Researcher: The target is a PRD domain-containing protein from Sebaldella, possibly just one domain of it: MEQNFLEDVRQHLGLSEADFSKYTENAAEVEKILEENNVIFTYEFKLVFYSHIVSFCQRLEAKEKLNVTNSGFEEEVSKEAYGISSKIITMLSEKYGTEADDLEIILAAIQIQLALEFQNQ

The starting nanobody, numbered sequentially along its chain, is: QVKLEESGGGLVQAGGSLRLSCAASGRTISLYSMGWFRQTPGKERELVAAIGPFNGRTHYADSVKGRFTISRDNAKSTVYLQMNSLKPEDTAVYYCAASYGYISGDYWGPGTQVTVSS

The two are predicted to dock like this:
Amino acid sequence: MEQNFLEDVRQHLGLSEADFSKYTENAAEVEKILEENNVIFTYEFKLVFYSHIVSFCQRLEAKEKLNVTNSGFEEEVSKEAYGISSKIITMLSEKYGTEADDLEIILAAIQIQLALEFQNQ
Amino acid sequence: QVKLEESGGGLVQAGGSLRLSCAASGRTISLYSMGWFRQTPGKERELVAAIGPFNGRTHYADSVKGRFTISRDNAKSTVYLQMNSLKPEDTAVYYCAASYGYISGDYWGPGTQVTVSS
Repeated sequence: MEQNFLEDVRQHLGLSEADFSKYTENAAEVEKILEENNVIFTYEFKLVFYSHIVSFCQRLEAKEKLNVTNSGFEEEVSKEAYGISSKIITMLSEKYGTEADDLEIILAAIQIQLALEFQNQ
Repeated sequence: QVKLEESGGGLVQAGGSLRLSCAASGRTISLYSMGWFRQTPGKERELVAAIGPFNGRTHYADSVKGRFTISRDNAKSTVYLQMNSLKPEDTAVYYCAASYGYISGDYWGPGTQVTVSS
């Protein structure tokens, strides 16, 4: 993963270098999964996606779950996007000793779905 | 940091309309997912509507589909919720929220009351 890109993610999140350095290996592992599955983001959407990934890692580190638990947030995600997201969320969750959360899988899958749809246009 | 402030709440009769605004300050909001949540006493906050980064995809709770419209004006750092055909069950405190890449409530406004009388 390019250092200029990682610096843009850090600055976008407003994190110090020390606080951000904890997530650079995680980001690299996520990028490997995306590459293996041919998921391609534009630069700006990549910033958005990795900002989300770091925020998710912060929740894992803090042992926090999302505080949105109701039904009614419905977005159709393909089995492909869900599957790729599941790999990412499971890998990250296991690093922090946590089971993968289905809501987190769905939220990351929405972004992966958008990338796949853009690629097919 | 992003600071959010809602406005436009109030009392309205059933069948009426309201438009909520959420002004953001501190940073450009084009990279954030933005959304509206609502909460009634004794219940957890529920997602009402969300809009992705830039002018991205919109998402709505089933209970508001066809009646509510979320939009964003990135130049004004403002997000709107147009609420039409209001029902008494729409009565709640409405919160604006912002999140990186997903709508999960990383940042919240203080909320604005919407009351729909029968």

Modeller: All structures and binding effects here are computed predictions, not laboratory measurements.

Researcher: Does F54V+H59K increase binding, decrease it or leave it unchanged?

Modeller: Predicted binding decreases. In the starting design, the binder's CDR2 lays Phe54 against target Glu44 and Phe45, and His59 against target Phe73. Losing these rings may weaken the packing, but the candidate has no reliable placement to check.

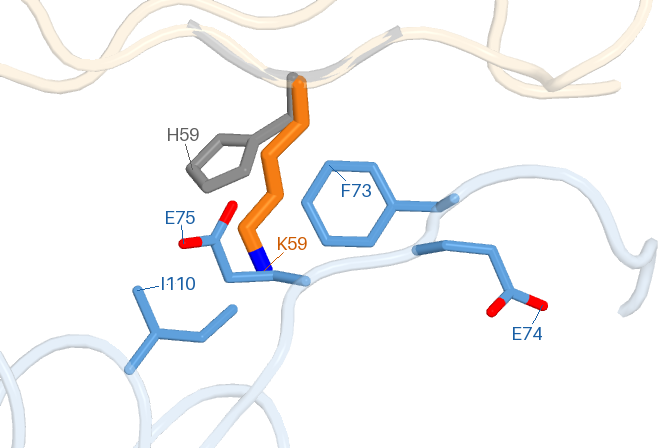
H59K, overlaid on the earlier pose near target Phe73 and Ile110, with the old side chain gray, the new one orange and target residues blue. The close-ups each come from a single predicted structure, whose polar contacts are dashed; the discussion ignores those that don't recur across predictions.

Researcher: Would ordering R57K+Y100M+S104I give me a better binder?

Modeller: No, a roughly equivalent one is predicted, so the reference stays. The binder shifts, and its residue 57 trades a salt bridge with target Glu117 for contact with Phe73. In CDR3, Met100 still meets target His12 but lacks the tyrosine's hydrogen bonds, while residue 104 moves from target Leu66 to Ser71. New packing may offset the losses.

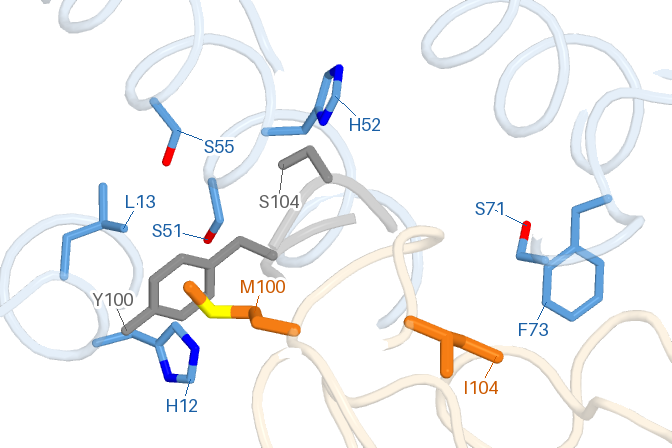
Y100M+S104I, with target His12, Leu13, Ser71 and Phe73.

Researcher: Is F54Y+R57E+G101V an improvement over the reference?

Modeller: No, it's a predicted step backward, with no dependable pose. Glu57 puts a negative charge where the binder's arginine pairs with target Glu117, which could repel. Valine also adds bulk where binder Gly101 skims target Val48, His52 and Gln111.

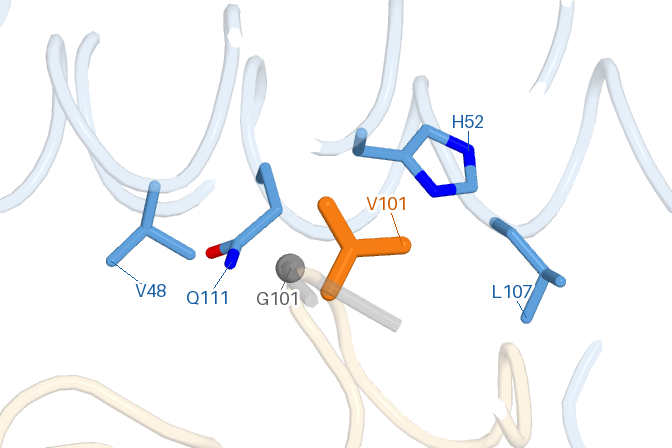
G101V, with target Val48, His52 and Gln111.

Researcher: What is the expected outcome of L31S+Y100P?

Modeller: Probably much improved binding, and this becomes the reference. In CDR1, Ser31 replaces leucine's packing against target His12 and Val48 with hydrogen bonds to His12. Binder Pro100 keeps contact with target His12 and Leu13, while the backbone hydrogen bond to target His52 now comes from binder Tyr102, which also gains Gln111. Proline restricts the backbone and may hold CDR3 in a useful shape, though either mutation could contribute.

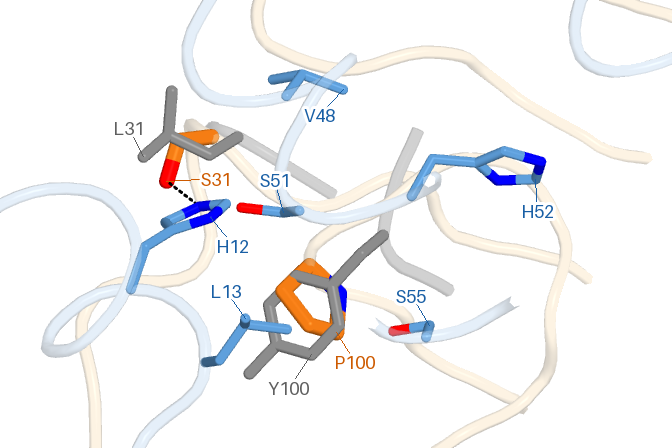
L31S+Y100P, with target His12, Leu13, Val48 and His52.

Researcher: Does S31L+I103L+S104T make the binder less effective?

Modeller: No, more effective by prediction, and it is the new reference. Binder Leu31 gives up serine's hydrogen bonds and rests against target Glu44. In CDR3, Leu103 grazes target Phe73 instead of Leu107, and Thr104 firms up a faint contact with target Leu66, perhaps through its extra methyl group. Serine at 31 thus looks dispensable, which hints that Pro100 matters more.

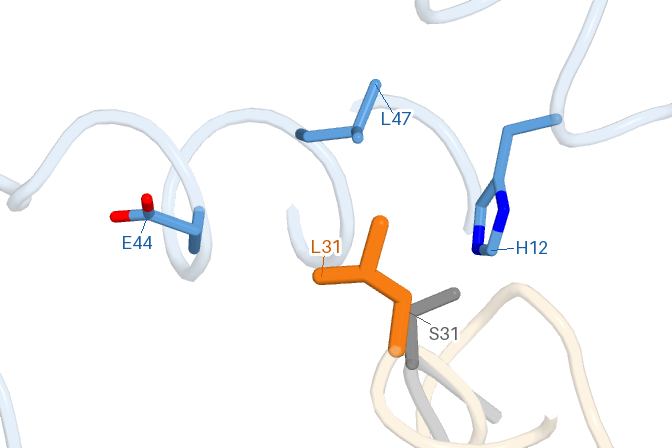
S31L, with target His12, Glu44 and Leu47.

Researcher: How would you classify the effect of L31W+P100Y+Y102W?

Modeller: Decreased binding is predicted. Binder Trp31 leaves target Glu44 for His12 and Leu47. Tyr100 reaches target Ser51 but lacks Pro100's backbone hydrogen bond to His12. Trp102 keeps the hydrogen bond to target His52 without packing against it. Larger rings apparently fail to compensate, possibly because the loop loses proline's restraint.

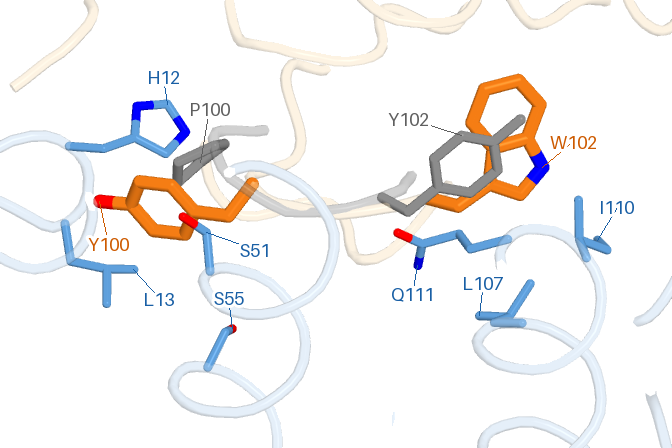
P100Y+Y102W, with target His12, Ser51, Ile110 and Gln111.

Researcher: Would L31I+R57M+Y102Q be a better binder to order?

Modeller: No, it is predicted to be much worse. The pose shifts, with binder Ile31 leaving target Glu44 for His12 and Val48. Uncharged Met57 cannot form the salt bridge to target Glu117. Gln102 retains the backbone bond to target His52 but swaps Ile110 for Leu107, and its polar side chain may suit this hydrophobic patch less than a ring does.

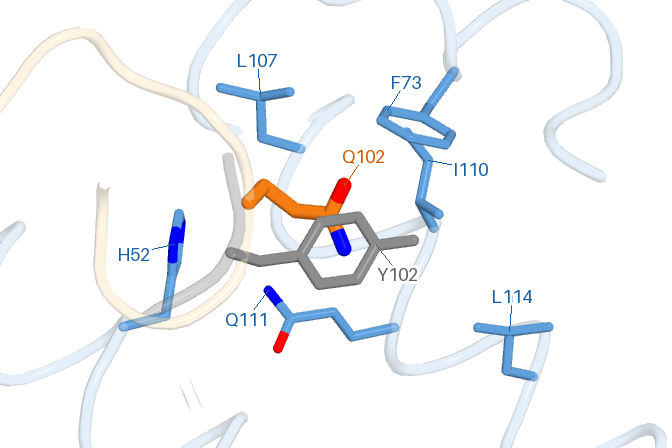
Y102Q, with target His52, Leu107, Ile110 and Gln111.

Researcher: Does L31A+P53N+T58I improve on the reference?

Modeller: No, the prediction is a large step backward, and the binder's position is uncertain. Alanine shortens the side chain that meets target Glu44. Polar asparagine replaces CDR2's Pro53, which nestles against hydrophobic target Phe45 and Val48, a plausible mismatch. Binder Thr58 only brushes target Glu76, so its part is unclear.

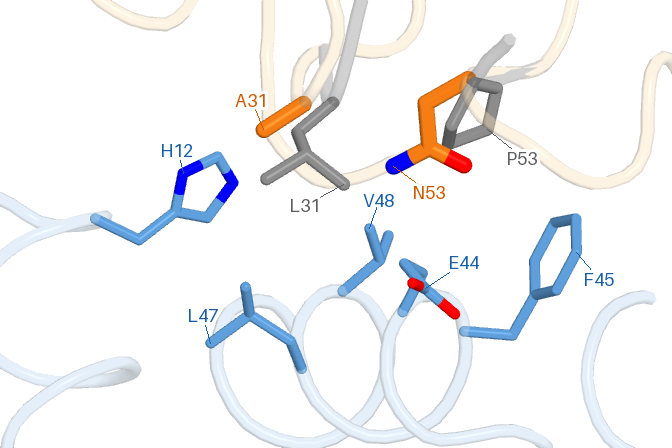
L31A+P53N, overlaid on the earlier pose near target Glu44, Phe45 and Val48.

Researcher: What should I expect from Y102S+L103F?

Modeller: Probably greatly diminished binding, with no trustworthy pose. Serine removes the binder ring lying against target His52, Ile110 and Gln111, presumably leaving that surface poorly covered. Phenylalanine also enlarges a side chain with only slight contact to target Phe73.

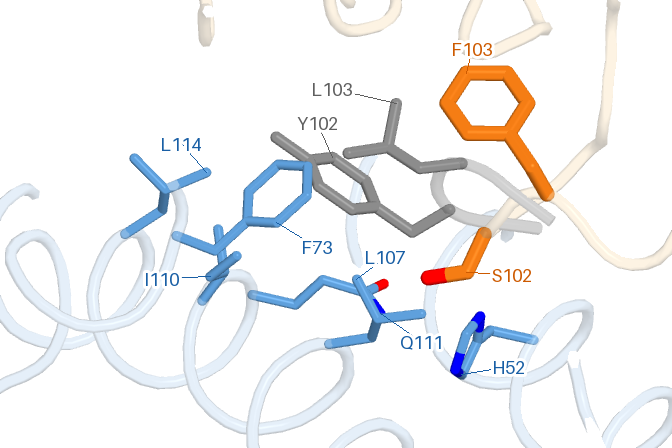
Y102S+L103F, overlaid on the earlier pose near target His52, Phe73 and Ile110.

Researcher: Does R57Q+P100D+G101N render the binder less effective?

Modeller: Yes, far less in the prediction, which settles on no clear arrangement. Glutamine removes the charge paired with target Glu117, aspartate brings a charge to proline's place beside target His12 and Leu13, and asparagine fills out Gly101 near target His52. Any of these could be costly.

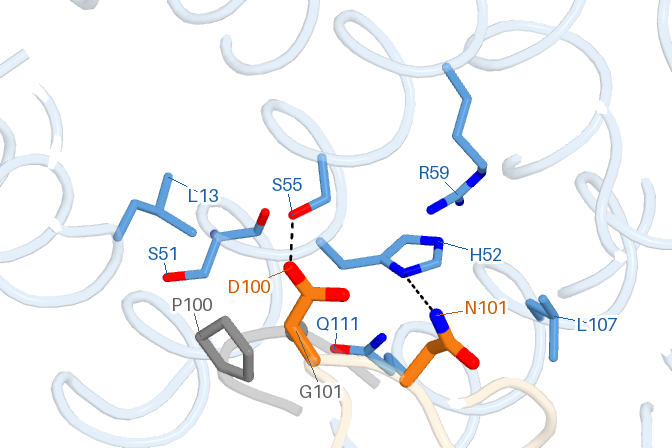
P100D+G101N, with target Leu13, Ser51 and His52.

Researcher: Is binding increased, decreased or unchanged with P53K+R57A+L103G?

Modeller: Sharply decreased, as modelled. The binder shifts, and its Lys53 merely grazes target Leu114, abandoning proline's contacts with Phe45 and Val48. Ala57 and Gly103 make no lasting contact. Binder Arg27 gains salt bridges to target Asp8 and Glu44, but these apparently cannot replace what CDR2 loses.

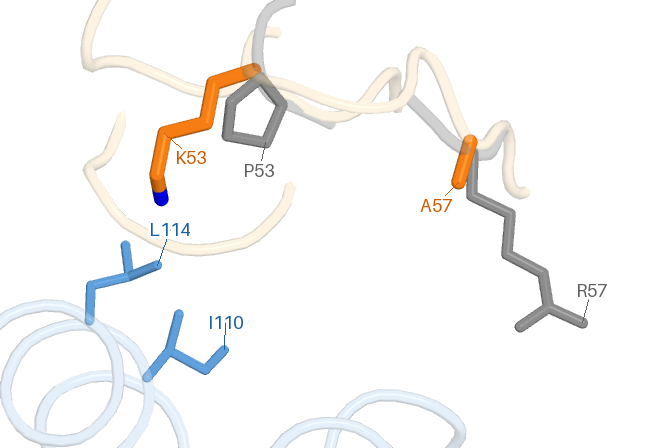
P53K+R57A, with the old binder overlaid on the new pose near target Ile110 and Leu114.

Researcher: Would ordering H59F+G101S+Y102L get me a better binder?

Modeller: No, a much worse one is expected, and its placement is unresolved. In the reference, binder His59 touches target Phe73 and Ile110 and hydrogen-bonds to Glu76, a bond phenylalanine's ring cannot make. Serine adds a side chain near target His52, and leucine may cover target Ile110 and Gln111 less well than tyrosine.

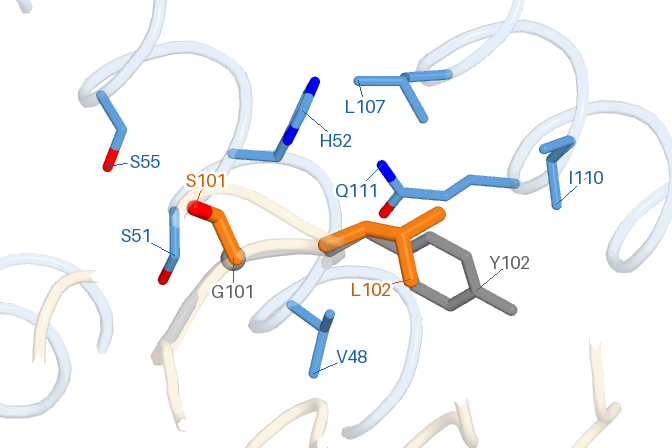
G101S+Y102L, with target His52, Ile110 and Gln111.

Researcher: Is Y32L+P100A+G101Q an improvement?

Modeller: No, it's a large predicted setback. CDR1 loosens: Leu32 scarcely reaches target His12, where tyrosine sits snugly, and Arg27 loses its hydrogen bond to target Gln11's backbone. Binder Ala100 keeps His12 but loses Leu13. Gln101 gains packing with target His52 and Ser55 and a hydrogen bond to target Arg59, so a side chain can fit there, although the loop may pay in shape.

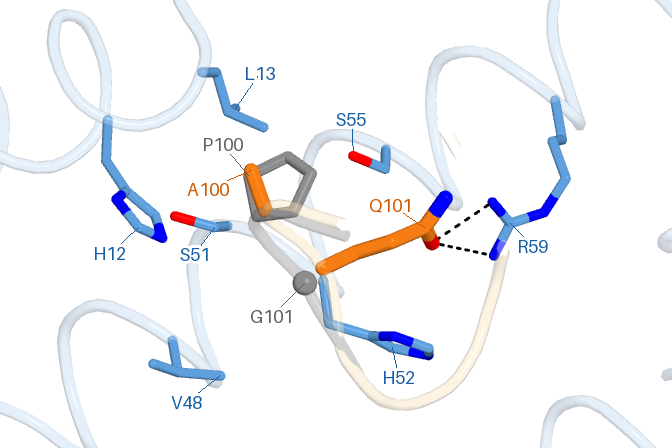
P100A+G101Q, with target His12, Leu13, His52 and Arg59.

Researcher: What is the likely outcome of R27L+P53M+Y102I?

Modeller: Probably far weaker binding, without a credible pose. Leucine lacks the polar groups of binder Arg27, which hydrogen-bonds to target Gln11. Methionine and isoleucine keep the contacts near target Val48 and Ile110 potentially hydrophobic, so the shapes of Pro53 and Tyr102 may matter too.

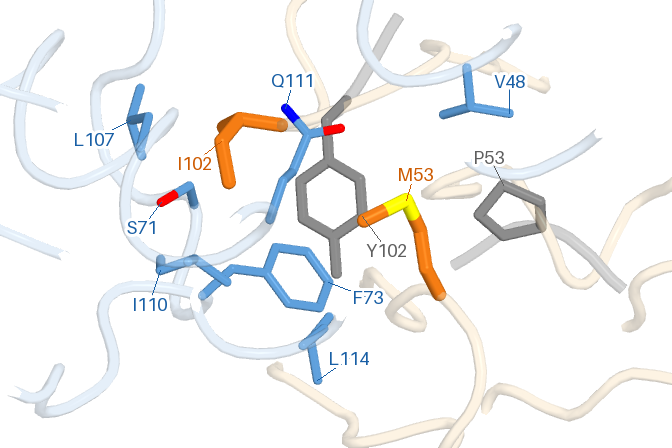
P53M+Y102I, with target Val48, Ile110 and Gln111.

Researcher: Does Y32E+L103W make it a less effective binder?

Modeller: Yes, much less, by prediction. Binder Glu32 trades ring packing against target His12 for a hydrogen bond, and Trp103 gains contact with target Phe73 and Ile110. Meanwhile, binder Arg27, Leu31 and His59 lose target Gln11, Glu44 and Ile110, respectively. The local gains may come at their neighbours' expense.

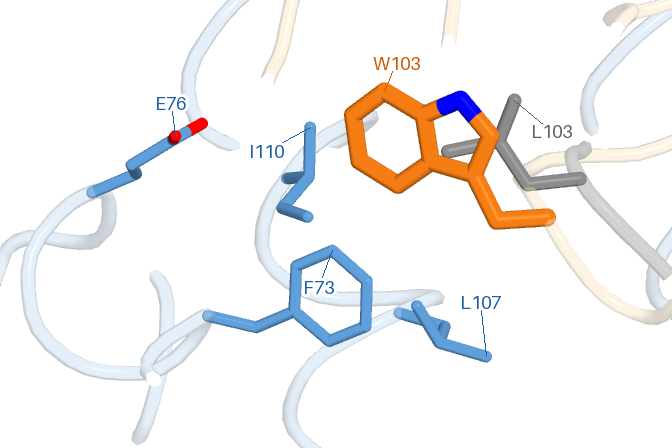
L103W, with target Phe73 and Ile110.

Researcher: Which way does P53L+L103I+T104S move binding?

Modeller: Steeply down, in the prediction. Binder Leu53 loses target Phe45 and only skims Val48, while binder Leu31 and Phe54 both lose target Glu44. Ile103 swaps a faint contact with target Phe73 for one with Leu107, and Ser104 keeps target Leu66. Proline may help position CDR2, though the other mutations undo part of an earlier favorable set.

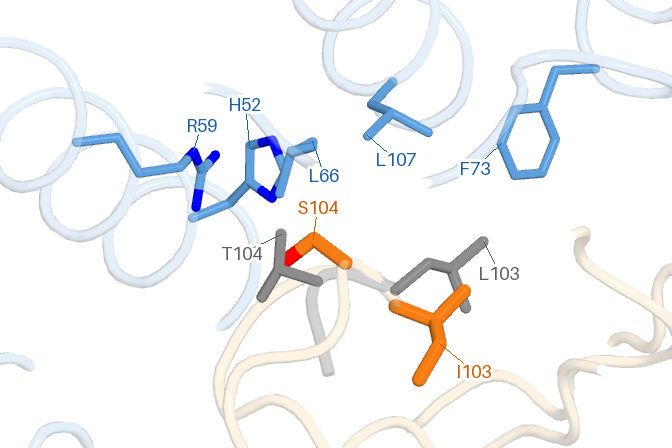
L103I+T104S, with target Leu66, Phe73 and Leu107.

Researcher: Would Y32L+P53N+G101R give me a better binder than I have now?

Modeller: No, a far worse one is predicted, with no convincing docked structure. It removes the binder rings resting against target His12 and Val48, and puts a long, charged side chain near target His52. Contacts cannot tell us which hurts most.

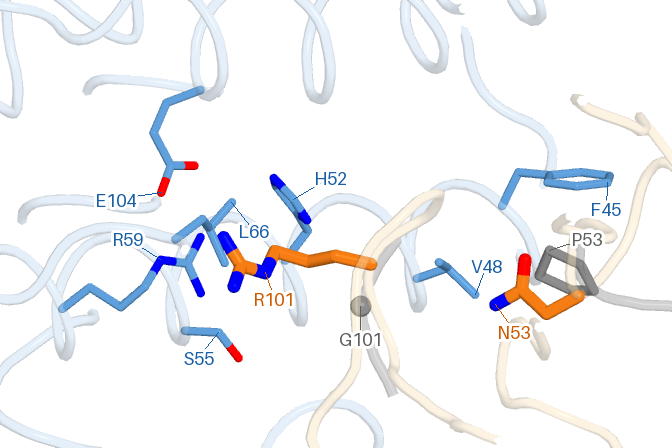
P53N+G101R, overlaid on the earlier pose near target Phe45, Val48 and His52.

Researcher: Is G52R+F54I+N55D an improvement over the reference?

Modeller: Yes, a predicted improvement, and it becomes the reference. In CDR2, Ile54 keeps target Glu44 and adds Phe45. Positions 52 and 55 previously make no stable contact; now Arg52 brushes target Ile110 and Leu114, and Asp55 brushes Phe45 and Leu114. Binder His59 gains a hydrogen bond to target Ser71's backbone and Tyr102 gains target Phe73 and Leu107, though some other packing is lost. The loop may seat better, but no single mutation can take the credit.

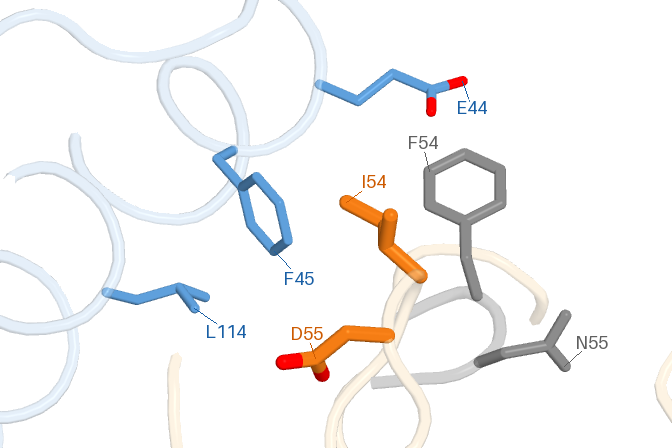
F54I+N55D, with target Glu44, Phe45 and Leu114.

Researcher: Which design is best overall?

Modeller: That last candidate, predicted to bind far better than the start, with a confidently modelled interface. It carries G52R+F54I+N55D+Y100P+I103L+S104T: QVKLEESGGGLVQAGGSLRLSCAASGRTISLYSMGWFRQTPGKERELVAAIRPIDGRTHYADSVKGRFTISRDNAKSTVYLQMNSLKPEDTAVYYCAASPGYLTGDYWGPGTQVTVSS

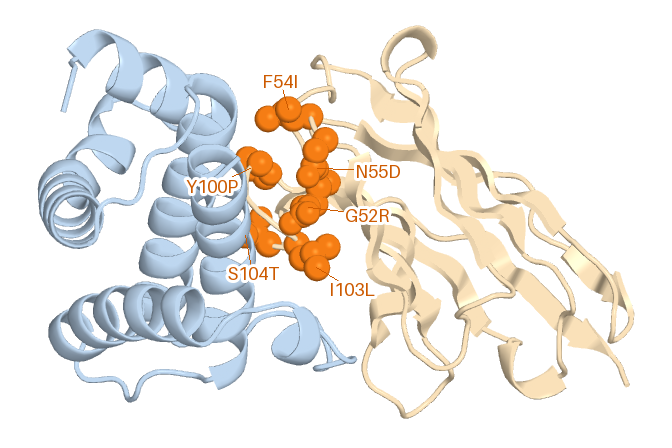
The final complex, with the target pale blue, the binder pale orange and side chains differing from the start as orange spheres.

Researcher: What does this target want from a binder?

Modeller: The predictions favor compact Pro100 against target His12 and Leu13, supported by backbone hydrogen bonds from that area of the target to binder Arg27 and Tyr32. They favor Tyr102, whose backbone bonds to target His52 while its ring covers Phe73, Leu107 and Ile110, with Leu103 and Thr104 alongside.

In CDR2, they favor Pro53 against target Val48, hydrophobic Ile54 against Glu44 and Phe45, positive Arg57 opposite Glu117, and His59, which combines packing against Phe73 with hydrogen bonding. Binder Leu31 meets target Glu44, and framework Phe37 and Leu47 add hydrophobic cover around target Val68.

They disfavor replacing binder Tyr32, Pro53, Gly101 or Tyr102, or removing the positive charge at 57, since every candidate doing so fares worse. Those mutations always come in combination, so each warning is an inference. Extra bulk or a new contact is no guarantee of better predicted binding when neighbouring contacts are lost.